# Fitting a nanobody to a charged surface of a barstar-domain protein

A surface rich in arginine and glutamate poses a chemical problem: a binder must pair opposite charges, avoid like ones and still find something nonpolar to bury. Here the target is a barstar (barnase inhibitor) domain-containing protein from Nitrobacteraceae, and the binder is a 116-residue nanobody. All structures and binding effects are computed predictions, with no experimental measurement behind them.

Target: MRLRRWGRAEARPTEEADRIAMRTIELDASNWRTPPDFVSALKAALGAPEWHGSNVVAFVDSMVAGGINALKPPYVIKVVNATKLAPEVIDLIRAVSSAVERTRVRRLARTGEDVAVSLAIGN

Starting nanobody: EVKLVESGGGLVQPGGSLRLSCAASGSKFIHSLMGWYRQTPGKQRDLVADIDSQGSTEYGDSVKGRFTISRDNTKNTVYLQMNSLKPEDTAVYYCYGLKSPNGAYWGQGTQVTVSS

In silico complex, binder last:
């Protein structure tokens, strides 16, 4: 199968995403105190297996490469009520979010396919 | 309609400098990853640099220390300062922006040629 040409400006990929059921899942951060609180909540939202790792690479692998989590693309995970989070928790959330975004673009650049997943702080 | 427009490419001698700009219209990318990939004929696109909404940057190994990415959110524009250019930097440079969760948008590319 020949790949589509990169960089065609006339494509409308965002309209295709609107036809697909989009899940938005909110994670309430109001009682999170430490990075494990975020990690546990994210794993639960993903429906991750018990053996799922807890670092940035593990989340990127399962969210973008896929195949092991019960939650299937497309989805948005929003962390809400995050105004009082400790800096180390905020830093981990941002690290996962950025790594997911970068991996999406690298996969798209390599294969032409995008895995429509995201993690964001929704304050 | 979303458009990303690159500018600033051209012909330059080895050791020279160029500054690429990419301006977005039709949508704002101030909360999104923006950056540059480059492609030589017959090769896959390679990461040059990107910058996320928090200002965190990443660079391809071959350009670290020579290229600097920055963004101006008031102009919805990303810049690539390219110093100490080498012949192997010759490529088409593609701007991109990720509008999460929807997808990535790509410019049409600007040619950079580093040659004596």
């Amino acid at each position: 199968m020949r790949l589509r040409r990169w960089g065609r400006a006339e494509a409308r990929p965002t309209e295709e995403a609107d036809r697909i059921a989009m899940r938005t899942i909110e994670l309430d951060a109001s009682n999170w105190r430490t990075p494990p609180d975020f990690v546990s909540a994210l794993k639960a939202a993903l429906g991750a297996p018990e053996w799922h790792g807890s670092n940035v690479v593990a989340f990127v692998d399962s969210m973008v490469a896929g195949g092991i989590n019960a939650l299937k693309p497309p989805y948005v995970i929003k962390v809400v009520n995050a105004t009082k989070l400790a800096p180390e928790v905020i830093d981990l959330i941002r690290a996962v979010s950025s790594a997911v975004e970068r991996t999406r673009v690298r996969r798209l650049a390599r294969t032409g396919e995008d895995v429509a997943v995201s993690l964001a702080i929704g304050n | 309609e979303v458009k990303l427009v690159e500018s600033g490419g051209g012909l330059v001698q080895p050791g020279g400098s160029l500054r690429l700009s990419c301006a977005a219209s039709g949508s704002k990318f101030i909360h999104s990853l923006m950056g540059w990939y480059r492609q030589t004929p017959g090769k896959q696109r390679d990461l040059v640099a990107d910058i996320d909404s928090q200002g965190s940057t990443e660079y391809g190994d071959s350009v670290k220390g020579r290229f600097t990415i920055s963004r101006d959110n008031t102009k919805n524009t990303v810049y690539l300062q390219m110093n100490s250019l080498k012949p192997e930097d010759t490529a088409v440079y593609y701007c991109y922006g990720l509008k999460s969760p929807n997808g990535a948008y790509w410019g049409q590319g600007t040619q950079v040629t580093v040659s004596s």

Numbering is sequential along each chain rather than by an antibody scheme, and residues are the binder's unless assigned to the target. Each variant is made from, and compared with, the best design so far, called the template.

## Contacts along the target helix

N102S, in CDR3, leaves predicted binding essentially unchanged. Asparagine only grazes the target, as does serine, suggesting that this side chain contributes little. Elsewhere, E58 loses its salt bridge to target R106. The starting design remains the template.

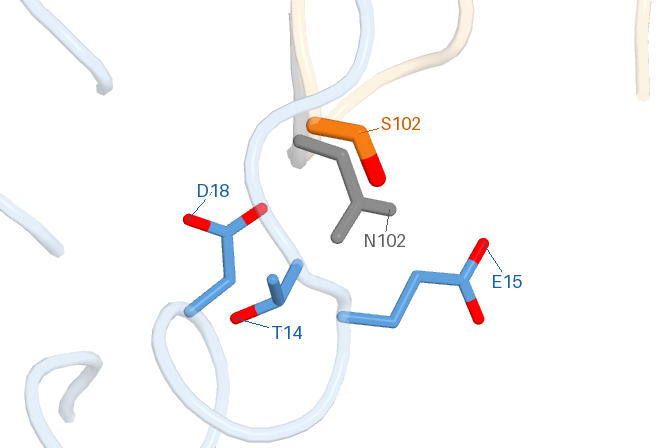
N102S near target T14, E15 and D18, with the old side chain in gray, the new one in orange and target residues in blue. These views use one predicted model apiece and draw its polar contacts as dashes; the text follows the consensus of the predictions, so the two can differ.

L33K, in CDR1, is predicted to weaken binding greatly. Leucine lies against target E101 and R102, whereas the lysine variant has no reliable docked arrangement. A plausible cause is the replacement of a nonpolar contact with a positive charge beside that arginine.

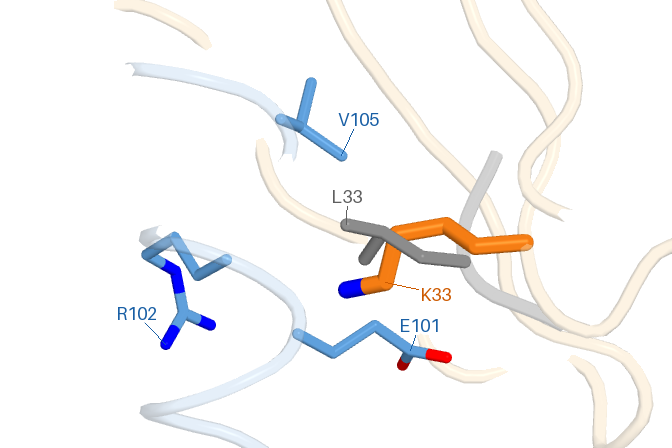
L33K beside target E101, R102 and V105.

L33Y with the CDR3 mutation A104V gives a poorer predicted binder. Tyrosine keeps the contact with target R102 and hydrogen-bonds to target S98, while valine reaches target L108. However, the binder shifts, D52 loses its own bond to that serine, and Q54 stops packing against target R94. The ring may be too bulky, though neither mutation is tested alone.

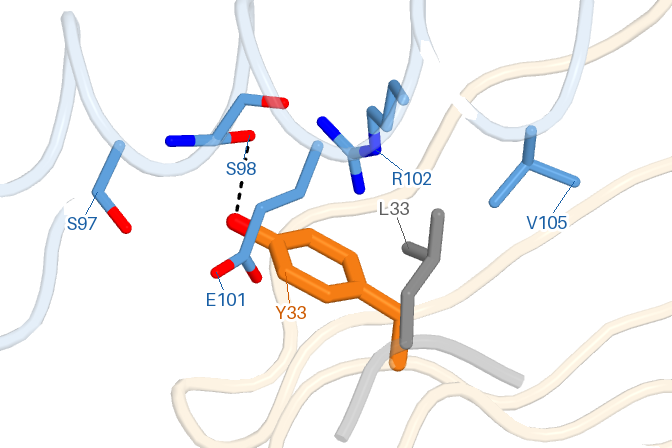
L33Y among target S98, E101 and R102.

With Y96D, in CDR3, the modelled interaction gets weaker. Tyrosine covers target V105, which the short, charged aspartate scarcely reaches. New packing between L98 and target R104 apparently cannot replace that hydrophobic contact.

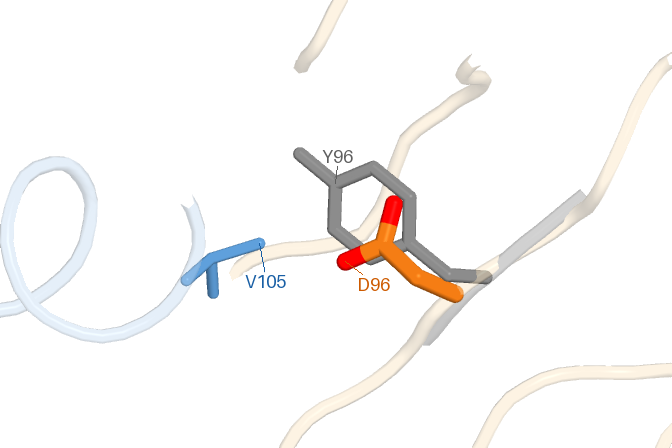
Y96D next to target V105.

The CDR2 pair D50Y and S56G is far inferior by the score. In the template, D50 forms a salt bridge with target R102 and S56 makes a backbone hydrogen bond to it. The variant cannot be placed with confidence. Losing the charge pair is a likely cause, but tyrosine's bulk or glycine's flexibility may contribute.

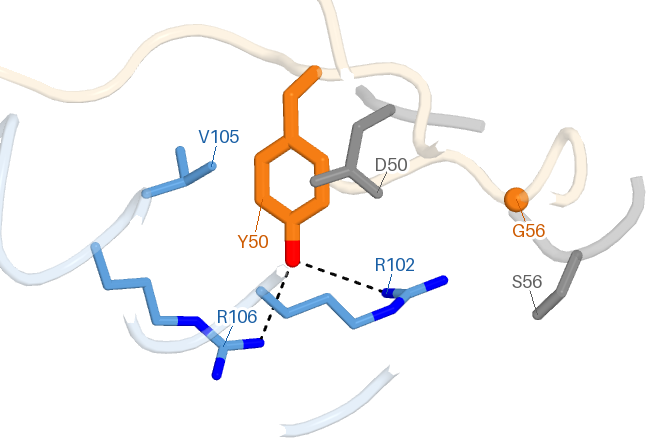
D50Y and S56G near target R102, V105 and R106.

L33G with D50P reduces predicted binding. Both side-chain contacts with target R102 disappear, salt bridge included. In a shifted pose, glycine makes a backbone hydrogen bond to target E101 and proline rests on target V105 and R106. New framework contacts with target A109 seem insufficient compensation, and the template is still the starting design.

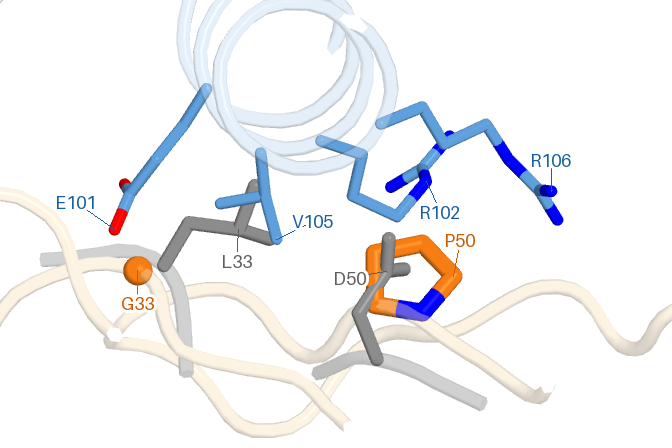
D50P and L33G near target E101, R102, V105 and R106, with the old binder laid onto the new pose.

## The CDR3 loop and its neighbours

S100Q makes no appreciable difference to predicted binding. Glutamine reaches target E101 with a hydrogen bond where serine made only glancing contact, but P101 loses its backbone bond to target R104. The gain and loss may cancel.

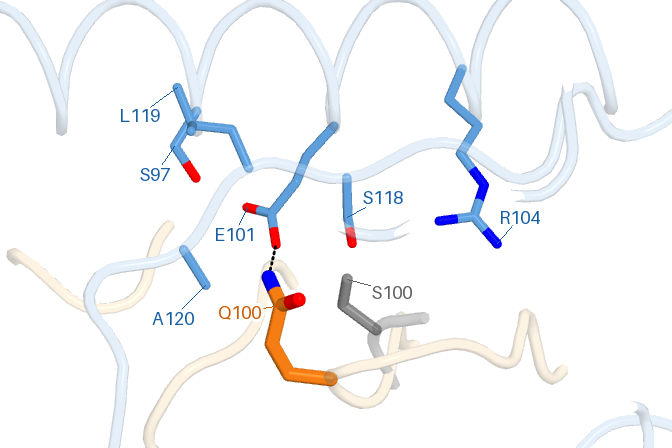
S100Q near target E101, R104 and S118.

S56T with S100M is likewise level with the template by the score. Threonine preserves the backbone bond to target R102, and methionine merely brushes target V76 and A120. As the pose shifts, D52 gains a salt bridge to target R102 and P101 loses its bond to target R104. Neither mutation is retained.

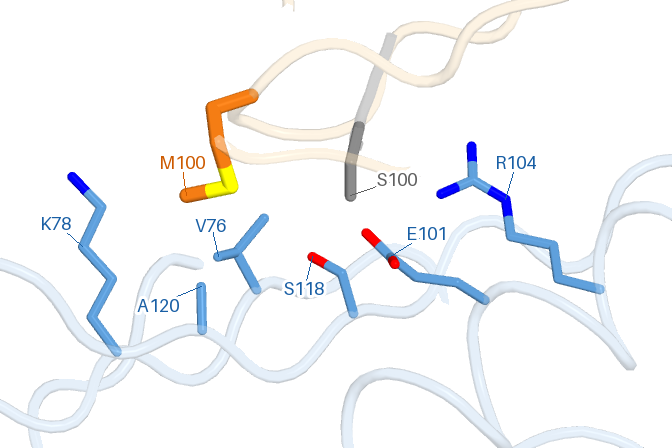
S100M near target V76, S118 and A120.

With P101G and G103R, the modelled interaction gets stronger. Proline's packing against target M22 and V76 gives way to a backbone-to-backbone hydrogen bond between glycine and target I20. Arginine, replacing a glycine that hardly made contact, packs against target I20 and pairs its backbone with that of target D18. The binder shifts, bringing F29 onto target E15.

Glycine has the backbone NH that proline lacks, which may help the loop pair with this segment, although the two mutations are not separated. Both enter the template.

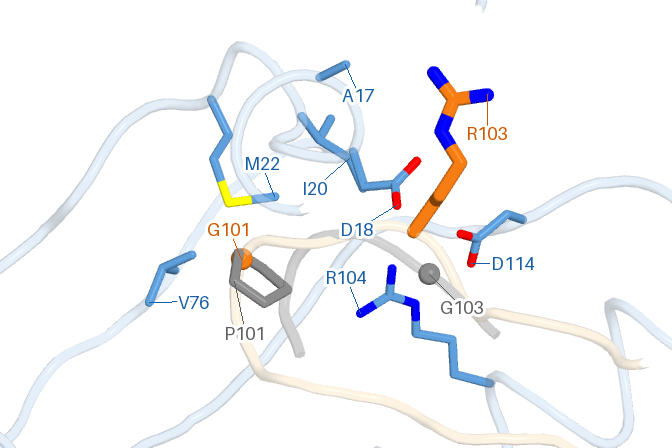
P101G and G103R near target D18, I20, M22 and V76.

A104N is a poorer predicted binder than this new template. Asparagine packs against target L108 and hydrogen-bonds to target D114, both of which alanine only skims. Yet the pose moves, breaking the G101 bond to target I20, the S32 bond to target E101 and the F29 contact with target E15. The local gain seems to cost more elsewhere.

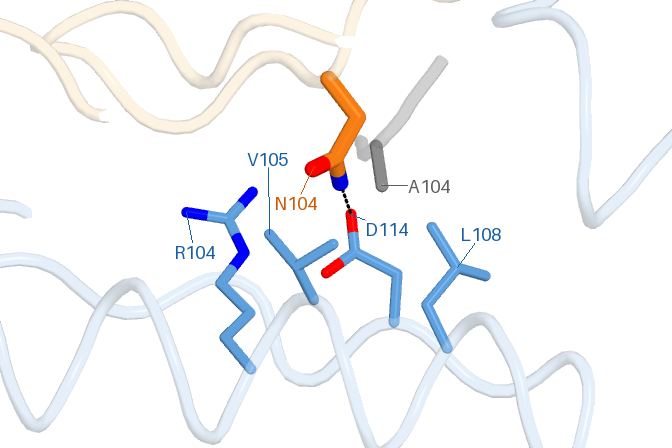
A104N near target R104, L108 and D114.

Q54F, in CDR2, together with A104I is predicted to strengthen binding. Phenylalanine gives up glutamine's hydrogen bond to target R94 but still packs against it, as aromatic rings often do with arginine. Isoleucine fills out against target R104, V105 and L108. Added nonpolar burial is a reasonable explanation, though its division between the sites is unknown. Both mutations are carried forward.

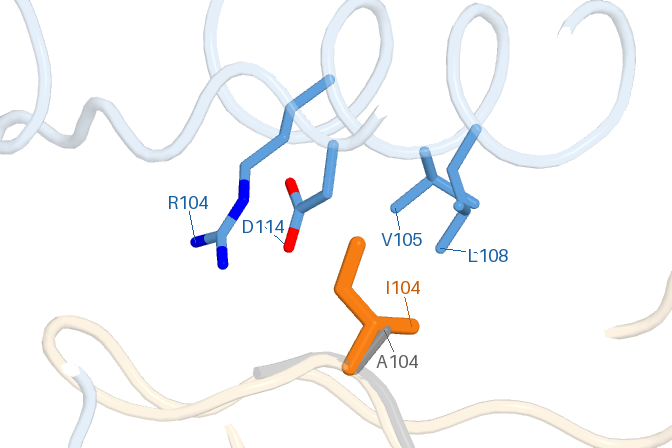
A104I beside target R104, V105 and L108.

Predicted binding is reduced by R103D with I104L. In the current template, R103 forms a salt bridge with target D18; aspartate forfeits this and sits near the like charge of target E15. Leucine keeps target V105 and L108 but misses target R104. The pose shifts and G101 loses its bond to target I20. Charge reversal is the likelier culprit, but it is not isolated.

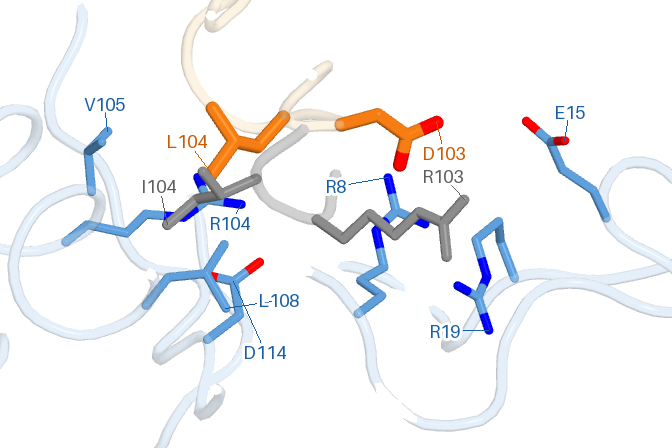
I104L and R103D near target E15, R104, V105 and L108.

## Polar and nonpolar contacts across the three loops

D50V with D52N weakens the modelled interaction sharply. Valine still touches target R102 but cannot form a salt bridge, and asparagine fails to keep the hydrogen bond to target S98. The G101 bond to target I20 also goes. Removing two acids beside an arginine-rich helix probably undermines charge complementarity.

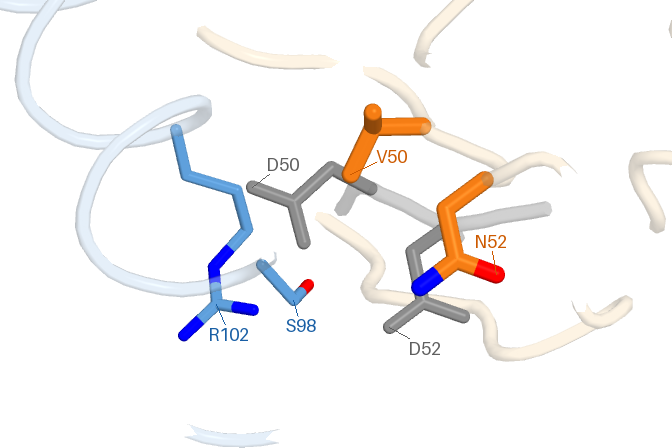
D52N and D50V facing target S98 and R102.

T57V, in CDR2, with G101R leaves predicted binding about where it was. Position 57 is marginal to target R102 with either side chain. Arginine exchanges the backbone pairing with target I20 for a hydrogen bond to target T24, and S100 gains a backbone bond to target S118, apparently an even trade.

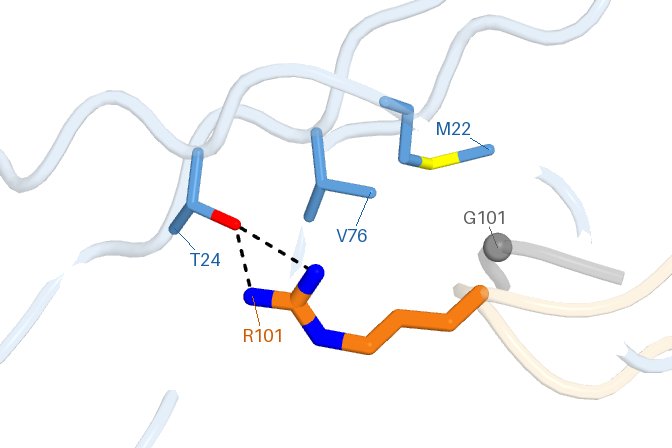
G101R near target M22, T24 and V76.

S32A, in CDR1, with G101S is also neutral by the score. Alanine loses the hydrogen bond to target E101, perhaps offset by new contacts such as a salt bridge from D52 to target R102. Serine at 101 preserves the pairing with target I20, so that bond does not require glycine. The template stays as it is.

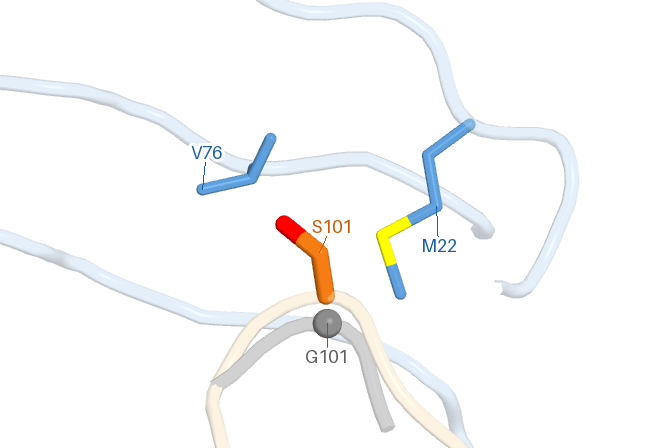
G101S near target M22 and V76.

L98K with S100W, both in CDR3, yields a much poorer predicted binder. Lysine keeps leucine's packing against target E101 and R104 and adds a salt bridge to the glutamate, but it also brings positive charge close to the arginine. Tryptophan settles against target A120, and G101 loses its bond to target I20. Repulsion, loop crowding or both could be responsible.

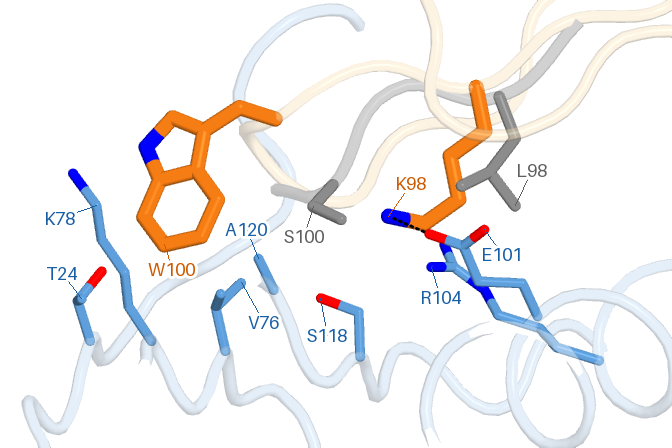
L98K and S100W near target E101, R104 and A120.

L98V alone improves predicted binding. The smaller valine keeps the contact with target E101 and relinquishes target R104, while K28 gains packing against target E15 and R103 against target D18. The local contacts do not explain the gain, although a compact side chain may let the loops settle more closely. This variant becomes the template.

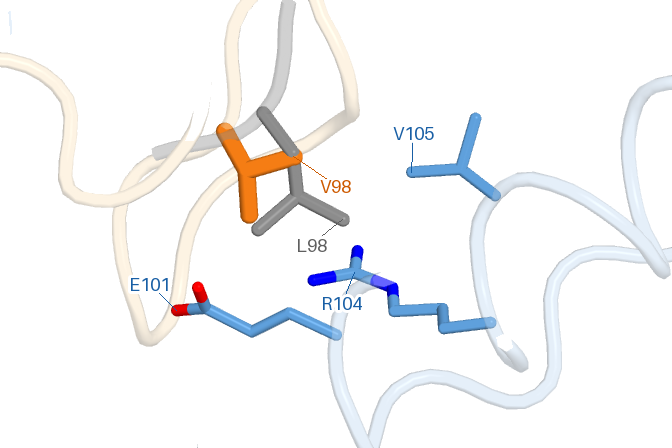
L98V near target E101, R104 and V105.

L33I with F54L is inferior by the score. Isoleucine still meets target E101 and R102, and leucine still meets target R94, but K28 and F29 lose their packing against target E15. Altered side-chain shape may displace CDR1, though the contacts do not reveal which mutation matters.

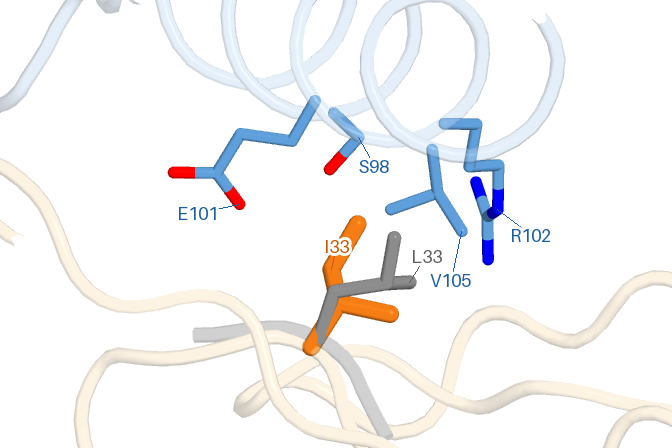
L33I beside target S98, E101 and R102.

## What this target wants from a binder

The best design carries Q54F, L98V, P101G, G103R and A104I. It is a far better predicted binder than the starting nanobody, and its interface is modelled with confidence.

Final nanobody: EVKLVESGGGLVQPGGSLRLSCAASGSKFIHSLMGWYRQTPGKQRDLVADIDSFGSTEYGDSVKGRFTISRDNTKNTVYLQMNSLKPEDTAVYYCYGVKSGNRIYWGQGTQVTVSS

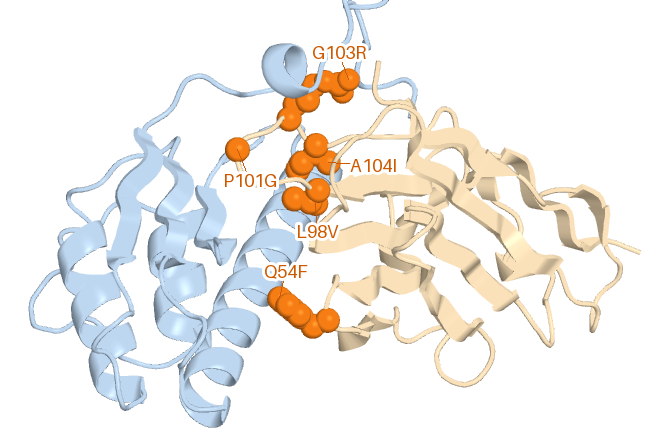
The final complex, with the target in pale blue, the binder in pale orange and side chains that differ from the start as orange spheres.

The predictions favor acidic and nonpolar residues around target R102: D50 and E58 supply salt bridges, L33 packs alongside, and D52 bonds to nearby target S98. Every variant that replaces D50 or L33 is a poorer predicted binder, although most carry a second mutation.

Target V105 and L108 suit hydrophobic cover, supplied by Y37, Y96, I104 and W106. Compact valine is preferred to leucine at 98, and phenylalanine at 54 fits against target R94. Toward the target's N-terminus, the favored arrangement pairs the CDR3 backbone with target D18 and I20, sets the positive R103 against that aspartate, and rests K28 and F29 on target E15. Positions 32, 56, 57 and 100–102 tolerate some substitutions.

The predictions argue against lysine at 33 or aspartate at 96 and, less directly, against lysine at 98 or an acid at 103. They also discourage adding a hydrogen bond or salt bridge at the cost of dislodging established contacts.